The target is a nucleotidyltransferase domain-containing protein, or possibly one domain of it. The binder, a nanobody, was modelled against a helical face of mixed aromatic, aliphatic and charged residues, along with the neighboring strand and loops.

Target sequence: MKKAQKIKKIPYLNYYEDRFINELIEKIKNLYPNIKKIILYGSKARGDFLEDSDIDLLFVVEKAIDKKTKFLIYDLISELEIKYTVLVSVVFACEEDFKTKKINFLSNIKKEGILLWLRE

Starting nanobody: EVQLLESGGGEVQPGGSLRLSCAASGFTFIVRFSSWYRQAPGKQREWVSVISYRGNTKYAESVKGRFTISRDNAKNTLYLQMSSLRAEDTAVYYCAKRAVSDDDGYRTYWGQGTLVTVKP

A model of the two together, with the target as the first chain:
Amino acid sequence: MKKAQKIKKIPYLNYYEDRFINELIEKIKNLYPNIKKIILYGSKARGDFLEDSDIDLLFVVEKAIDKKTKFLIYDLISELEIKYTVLVSVVFACEEDFKTKKINFLSNIKKEGILLWLRE
Amino acid sequence: EVQLLESGGGEVQPGGSLRLSCAASGFTFIVRFSSWYRQAPGKQREWVSVISYRGNTKYAESVKGRFTISRDNAKNTLYLQMSSLRAEDTAVYYCAKRAVSDDDGYRTYWGQGTLVTVKP
């Protein structure tokens, strides 16, 4: 049985969220070479999260990701969400769009996002 | 627009039973799992139960053996059968659906809640 959990620093995740992230990264890096980065953004990156806040994740991909592959990744994520009893919001962005487009959403992530994983 | 409407709440004696329903309407997104949450007065919202798109279920320890989550996909309706109710089950019950959107990614949609009161 899991012992009492400790809340990490304000911009970091709790124990279950951290384990979710670690398992997600392990599966993503082995299964989906097109995914190059995973970035935490939103309230859990800023440290001002509220009750029931999602883990907000941006997946940065090299090439545009097709709908079939997105759905396979969402299936994986939903299984892990149930396993760890966490909620996750996931958005994809192409690496070129992330570097060149000036969209309020992506600009906010560039300012306050926390890089969780980068492919070598 | 997805709308979730809970119903079936009310007052019940200890040991009694209630069946909650959650009707979904609006544009159809791919739902990955559906959940019930509850919030007692003065407390944080807590997870109660989940049913995945494959039909697999999981329950919080506090309700295991007393509550049953189910669904009717033809009616687009989620259910929570509650039995052996106790005073500590008094709460507003919320349904939630985890769904995929091409534009918004992977997120949660919440209902407005239905009150369950278990009287001593």
């Amino acid at each position: 049985m899991k012992k009492a959990q400790k809340i990490k620093k304000i911009p970091y995740l709790n124990y279950y969220e951290d384990r979710f992230i670690n398992e997600l990264i392990e599966k993503i890096k082995n299964l989906y070479p097109n995914i190059k980065k995973i970035i935490l953004y939103g309230s859990k990156a800023r440290g001002d999260f509220l009750e029931d806040s999602d883990i907000d994740l941006l997946f940065v991909v090299e090439k545009a990701i097709d709908k079939k592959t997105k759905f396979l990744i969402y299936d994986l994520i939903s299984e892990l969400e149930i396993k760890y009893t966490v909620l996750v919001s996931v958005v994809f962005a192409c690496e070129e769009d992330f570097k060149t487009k000036k969209i309020n959403f992506l600009s906010n992530i560039k300012k306050e996002g926390i890089l969780l994983w980068l492919r070598e | 627009e997805v709308q979730l409407l809970e119903s079936g709440g009310g007052e019940v004696q200890p040991g009694g039973s209630l069946r909650l329903s959650c009707a979904a309407s609006g544009f159809t997104f791919i739902v990955r799992f559906s959940s019930w949450y509850r919030q007692a007065p003065g407390k944080q919202r807590e997870w109660v139960s989940v049913i995945s798109y494959r039909g697999n279920t999981k329950y919080a320890e506090s309700v295991k053996g007393r509550f049953t989550i189910s669904r009717d996909n033809a009616k687009n309706t989620l259910y929570l059968q509650m039995s052996s109710l106790r005073a500590e089950d008094t709460a507003v019950y919320y349904c939630a659906k985890r769904a995929v959107s091409d534009d918004d990614g992977y997120r949660t949609y919440w209902g407005q809640g239905t009150l369950v009161t278990v009287k001593p």

All structures and binding changes here were computed, not measured. Numbering runs sequentially along each chain. Each design was compared with the baseline, the best design up to that point.

## Design 1: F33R+G105D

The binder's F33, in CDR1, lay against the target's S78, E81, I82 and L87, while G105 in CDR3 grazed Y74. With F33R+G105D, the predicted association seemed to deteriorate. No reliable pose emerged to show why.

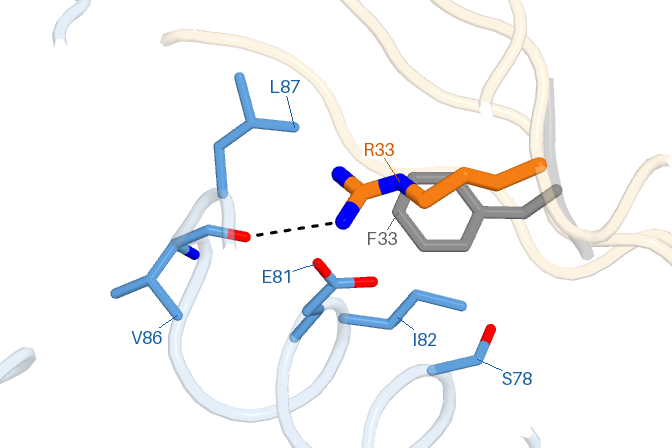
F33R near target S78, E81, I82 and L87, with the old side chain gray, the new one orange and target residues blue. Only one of the repeated predictions is pictured each time, with dashes for its possible hydrogen bonds; only those that persist from model to model count as bonds in the text.

## Design 2: R54N+K58V

In CDR2, R54 formed a salt bridge with target E79, and K58 hydrogen-bonded to the backbone of I82 and K83. The variant was predicted to be a far worse binder than the baseline. Its pose was uncertain, but removing positive charge beside an acidic helix may have hurt.

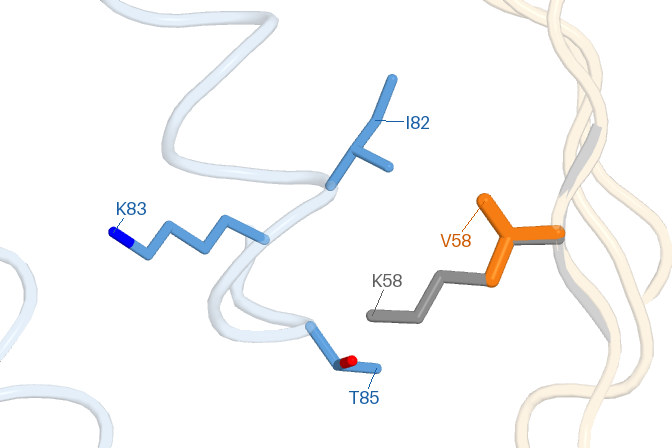
K58V, laid onto the baseline pose, near target I82, K83 and T85.

## Design 3: Y53R

Y53 in CDR2 rested on target D75 and hydrogen-bonded to it. In the model, Y53R probably bound about as strongly as the baseline. The arginine only brushed D75, suggesting that the tyrosine's contact was dispensable.

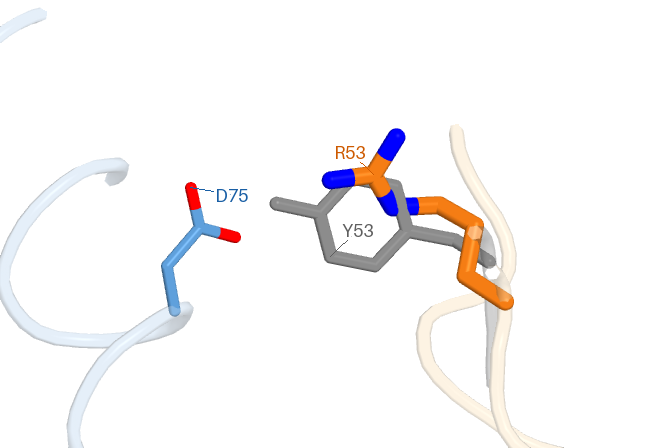
Y53R beside target D75.

## Design 4: F33R+V50I

Binder F33 and CDR2's V50 both leaned on target I82. Judged against the baseline, the variant's predicted hold was looser. It could not be placed confidently; suspicion fell on F33R, shared with design 1, though neither design isolated it.

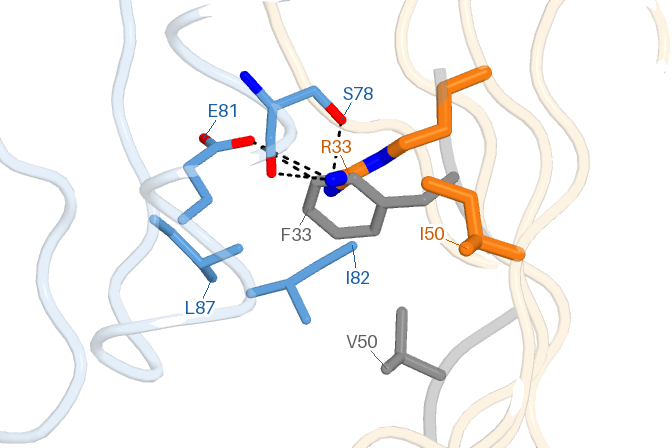
F33R+V50I near target S78, E81, I82 and L87.

## Design 5: Y53R+K58Y

These mutations replaced the CDR2 residues bonded to target D75 and the I82/K83 backbone. The model estimated that they left binding essentially unchanged. R53 now paired with D75 and Y58 lay on I82, perhaps offsetting the lost hydrogen bonds.

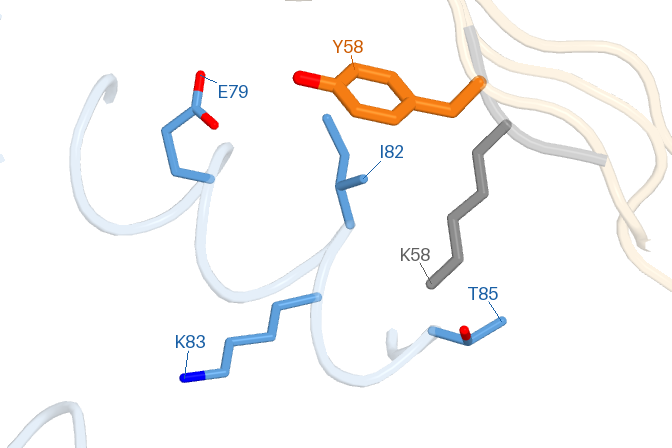
K58Y near target E79, I82, K83 and T85.

## Design 6: R98W

R98 in CDR3 formed salt bridges with target D54 and E81, touched L87 and bonded to the V88 backbone. With R98W, the modelled association seemed to deteriorate sharply. No dependable pose emerged, but the rigid indole may have been too bulky here.

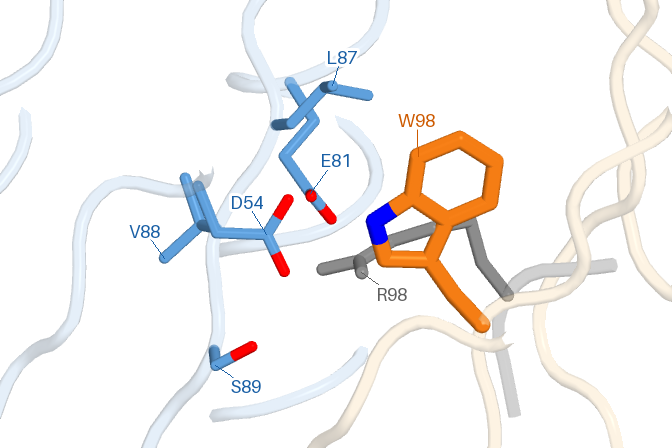
R98W near target D54, E81, L87 and V88.

## Design 7: V100G+D102S

In CDR3, V100 sat against target F71 and Y74, and D102 paired with K67. The variant was computed to be about as good a binder as the baseline. Packing on those rings thinned, but new backbone hydrogen bonds, from binder S101 to Y74 and S102 to K70, may have compensated.

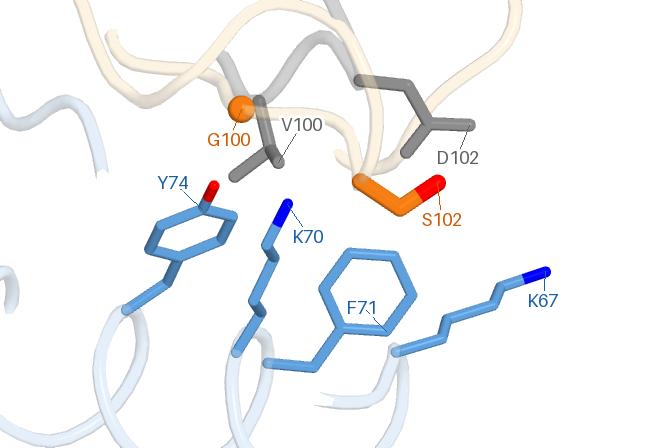
V100G+D102S near target K67, K70, F71 and Y74.

## Design 8: R32F

R32 in CDR1 made a salt bridge with target D75 and touched S78. The model indicated that R32F probably bound more strongly, and it replaced the starting nanobody as the baseline. The phenylalanine spread across target F71, Y74, D75 and S78. Covering this partly aromatic patch was apparently worth more than the ion pair, which must compete with water.

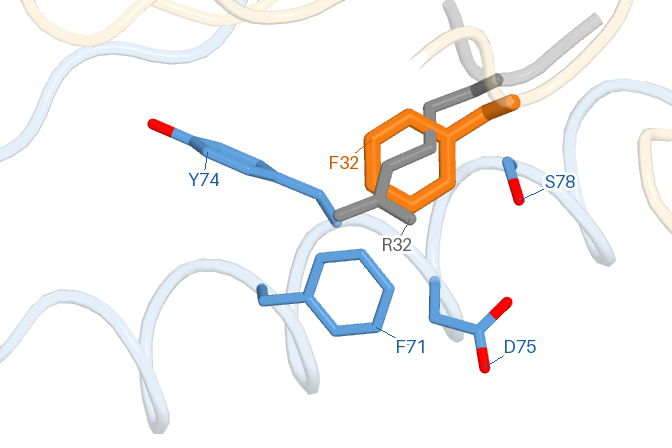
R32F against target F71, Y74, D75 and S78.

## Design 9: S52V

S52 in CDR2 only skimmed target I82. Against the baseline, the variant's computed hold was looser. Valine found no stable contact, while binder R54 lost its salt bridges to D75 and E79, and K58 its bond to K83. The branched side chain may have disturbed the loop.

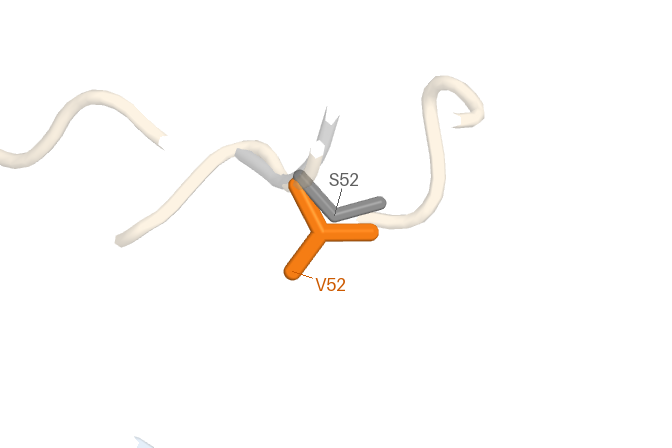
S52V, with the old binder laid onto the new pose and no target residue close enough to draw.

## Design 10: F33Y+K58Q

Binder F33 covered target S78, E81, I82 and L87; K58 bonded to I82, K83 and now T85. By the model's estimate, the pair did not appreciably change binding. Y33 gained a hydrogen bond to E81 while Q58 merely rested on I82, so a gain and a loss may have cancelled.

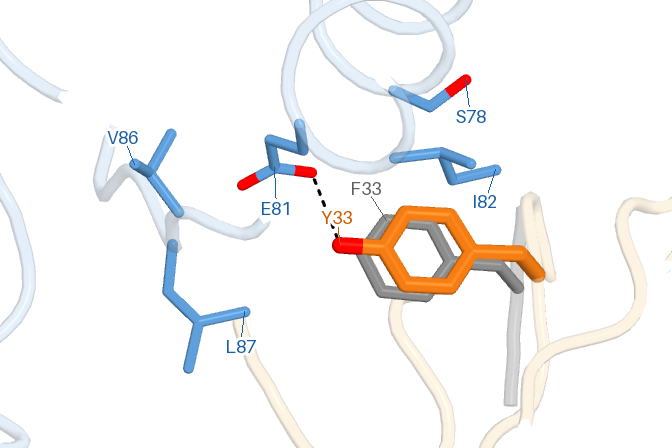
F33Y near target S78, E81, I82 and L87.

## Design 11: V50K

Binder V50 made a hydrophobic contact with target I82. With V50K, the predicted association seemed to weaken greatly. Lysine still reached I82, but binder I30 came off target F71. Burying a charge against a nonpolar side chain was the likely cost.

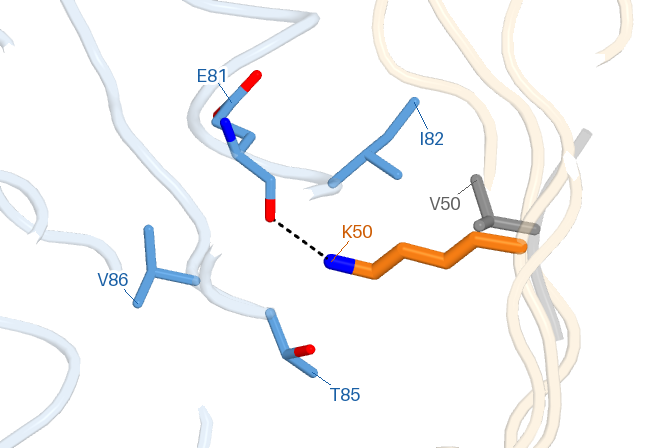
V50K near target E81, I82, T85 and V86.

## Design 12: Y106A

Y106 in CDR3 nestled against target Y74, S78 and E81, hydrogen-bonding to the last. The variant was modelled as a far worse binder than the baseline. The nanobody shifted, and its F32 lost F71, D75 and S78, suggesting that the tyrosine ring helped fix the whole pose.

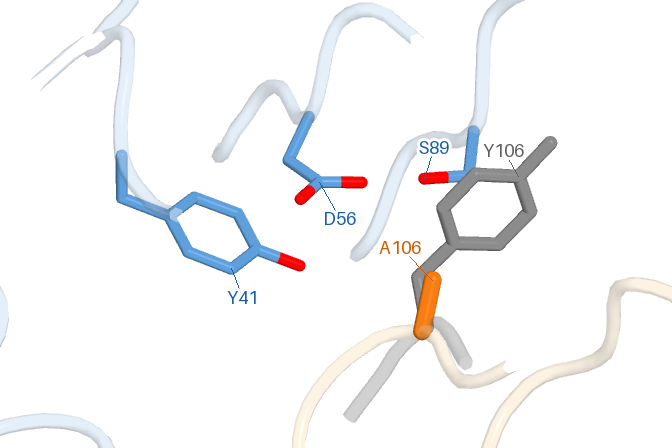
Y106A near target Y41, D56 and S89, with the old binder laid onto the new pose.

## Design 13: I30Y

I30 in CDR1 leaned on target F71. The I30Y variant was expected to bind about as strongly as the baseline. Tyrosine made the same contact, and its extra size apparently added little.

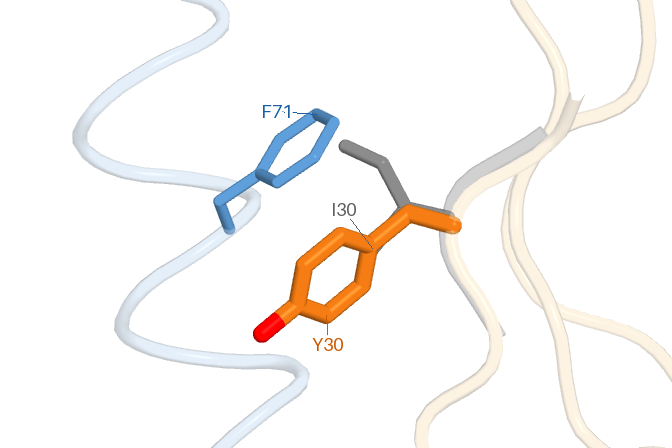
I30Y beside target F71.

## Design 14: F33Y+G105T

Binder F33 still covered target S78, E81, I82 and L87, while G105 grazed Y74 and V90. The variant's predicted hold was firmer than the baseline's, and both mutations were carried forward with R32F. Y33 hydrogen-bonded to E81. T105 made no persistent contact, but the neighboring D104 backbone bonded to target Y74, hinting at a reshaped CDR3. Neither mutation was tested alone, so the credit belonged to the pair.

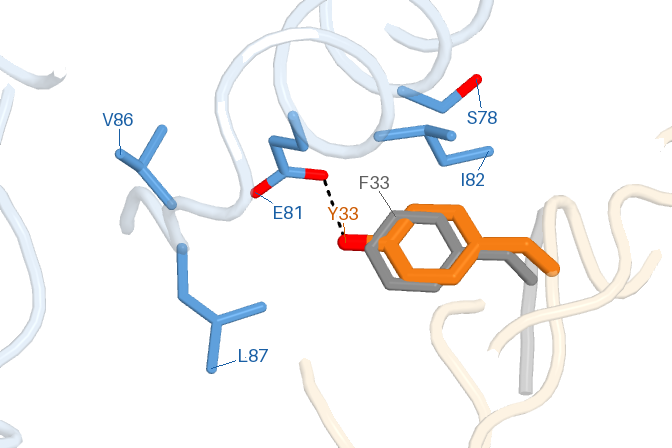
F33Y among target S78, E81, I82, V86 and L87.

## Design 15: V100L+Y106V

Both CDR3 residues touched target Y74, with Y106 also reaching I77, S78 and E81. The model estimated that the mutations greatly diminished binding. The pose moved: L100 met K67 and F71, V106 kept only Y74, and binder F32 lost D75 and S78. The resemblance to Y106A pointed to the missing ring, without clearing V100L.

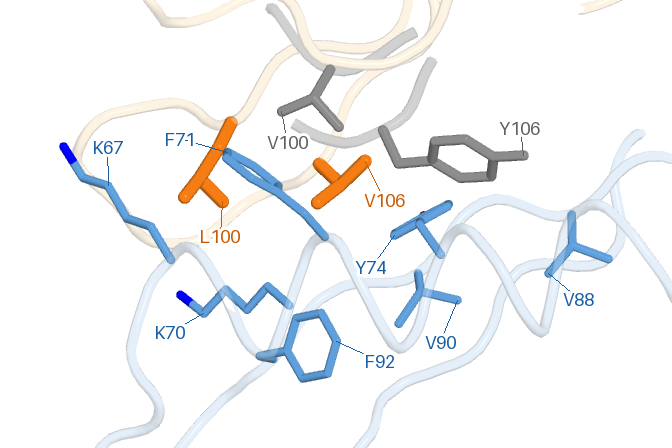
V100L+Y106V near target K67, F71, Y74 and V90.

## Design 16: K58Q+Y106F

Binder K58 hydrogen-bonded to target I82, K83 and T85, and Y106 to E81. With K58Q+Y106F, the computed association seemed to deteriorate. Q58 touched I82, and F106 lay against Y74, I77, E81 and V90. Packing thus survived, making the lost hydrogen bonds a plausible cause, though each mutation's share was unclear.

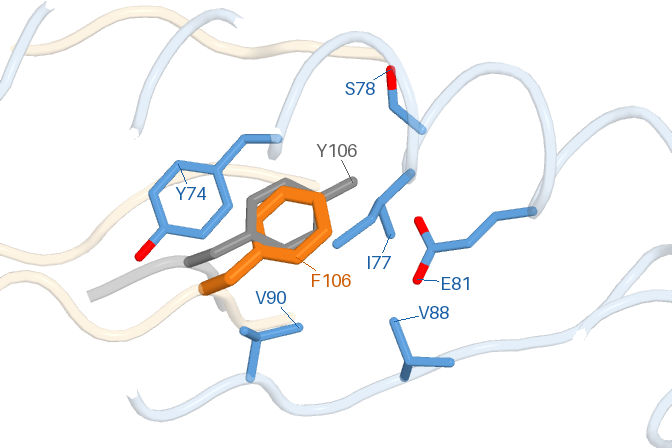
Y106F near target Y74, I77, E81 and V90.

## Design 17: Y33R+V100N

Binder Y33 covered target S78, E81 and I82, and V100 touched Y74. The variant was predicted to be a much poorer binder than the baseline. R33 formed a salt bridge with E81 but left S78 and I82, while N100 hydrogen-bonded to Y74. As with earlier arginines at position 33, the missing aromatic packing may have been decisive.

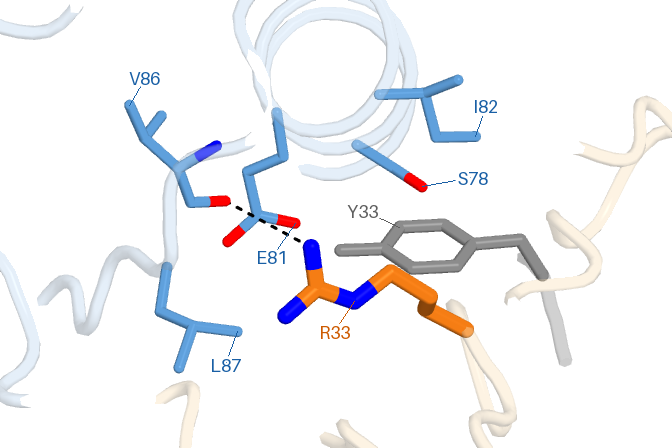
Y33R near target S78, E81, I82 and V86.

## Design 18: F32P

Binder F32 spanned target F71, Y74, D75 and S78. In the model, F32P probably bound far less strongly. Proline scarcely reached S78, and new contacts from binder Y106 to V90 and W110 to L87 apparently could not make up for the uncovered patch.

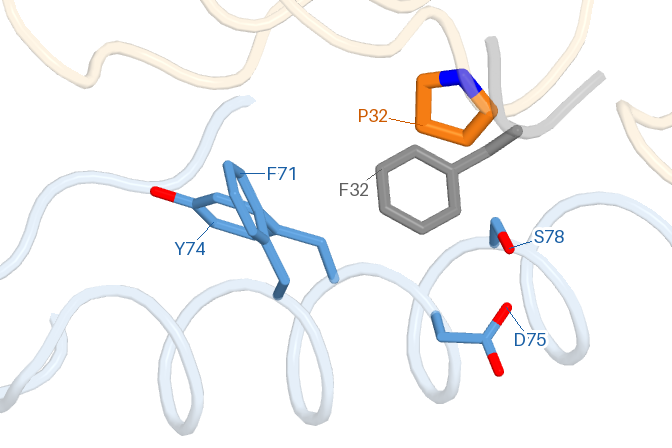
F32P near target F71, Y74, D75 and S78.

## Design 19: R98A

Binder R98 now paired with target E81, touched L87 and bonded to the V88 backbone. Judged against the baseline, the variant's predicted hold was far firmer, and R98A was kept. Alanine had no lasting contact, but binder Q44 gained a hydrogen bond to E51, Y53 reached F71, and T105 settled on V91. Taken with R98W, this suggested that a large residue here hindered seating, whatever bonds it offered.

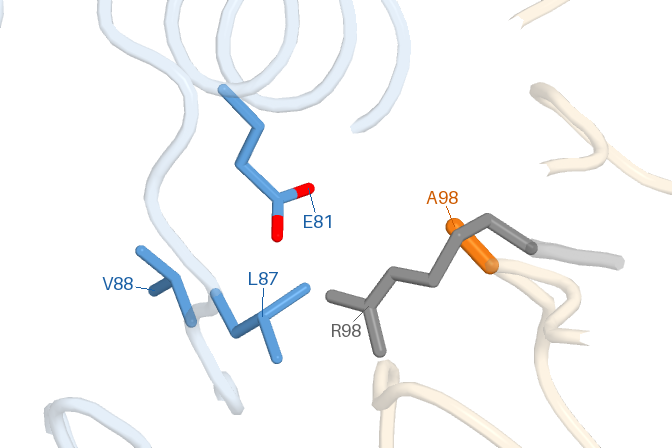
R98A near target E81, L87 and V88.

## What this target wants

The best design was R32F+F33Y+R98A+G105T, with a confidently modelled interface and far better predicted binding than the start.

Final nanobody: EVQLLESGGGEVQPGGSLRLSCAASGFTFIVFYSSWYRQAPGKQREWVSVISYRGNTKYAESVKGRFTISRDNAKNTLYLQMSSLRAEDTAVYYCAKAAVSDDDTYRTYWGQGTLVTVKP

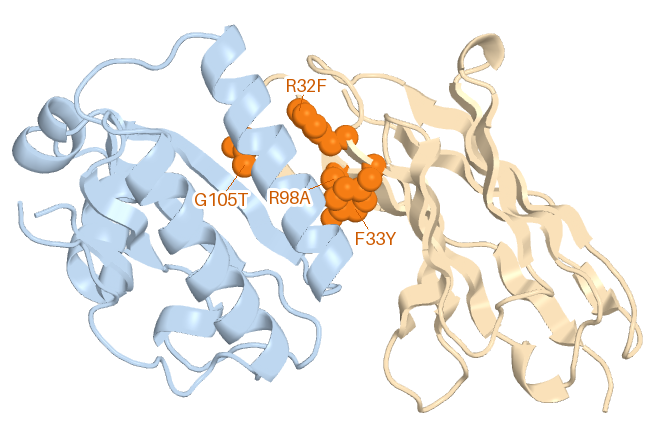
The final complex, with the target pale blue, the binder pale orange and side chains that differ from the start as orange spheres.

The predictions favored aromatic binder residues along the target helix: phenylalanine at 32 over F71 and Y74, and tyrosines at 33 and 106, packing while hydrogen-bonding to E81. They also favored a small residue at 98, with CDR3 lying along the target's L87–V91 strand, including T105 on V91. In CDR2, they supported keeping nonpolar V50 against target I82, a small S52 and probably a positive R54 facing D75 and E79. Binder positions 30 and 53 tolerated the substitutions tried.

The models argued against tryptophan at 98, lysine at 50, valine at 52, proline at 32 and loss of the ring at 106. Arginine at 33 appeared only in poorer designs, though always with another mutation. Salt bridges alone were a poor guide, since replacing the arginines that made them at 32 and 98 could improve predicted binding.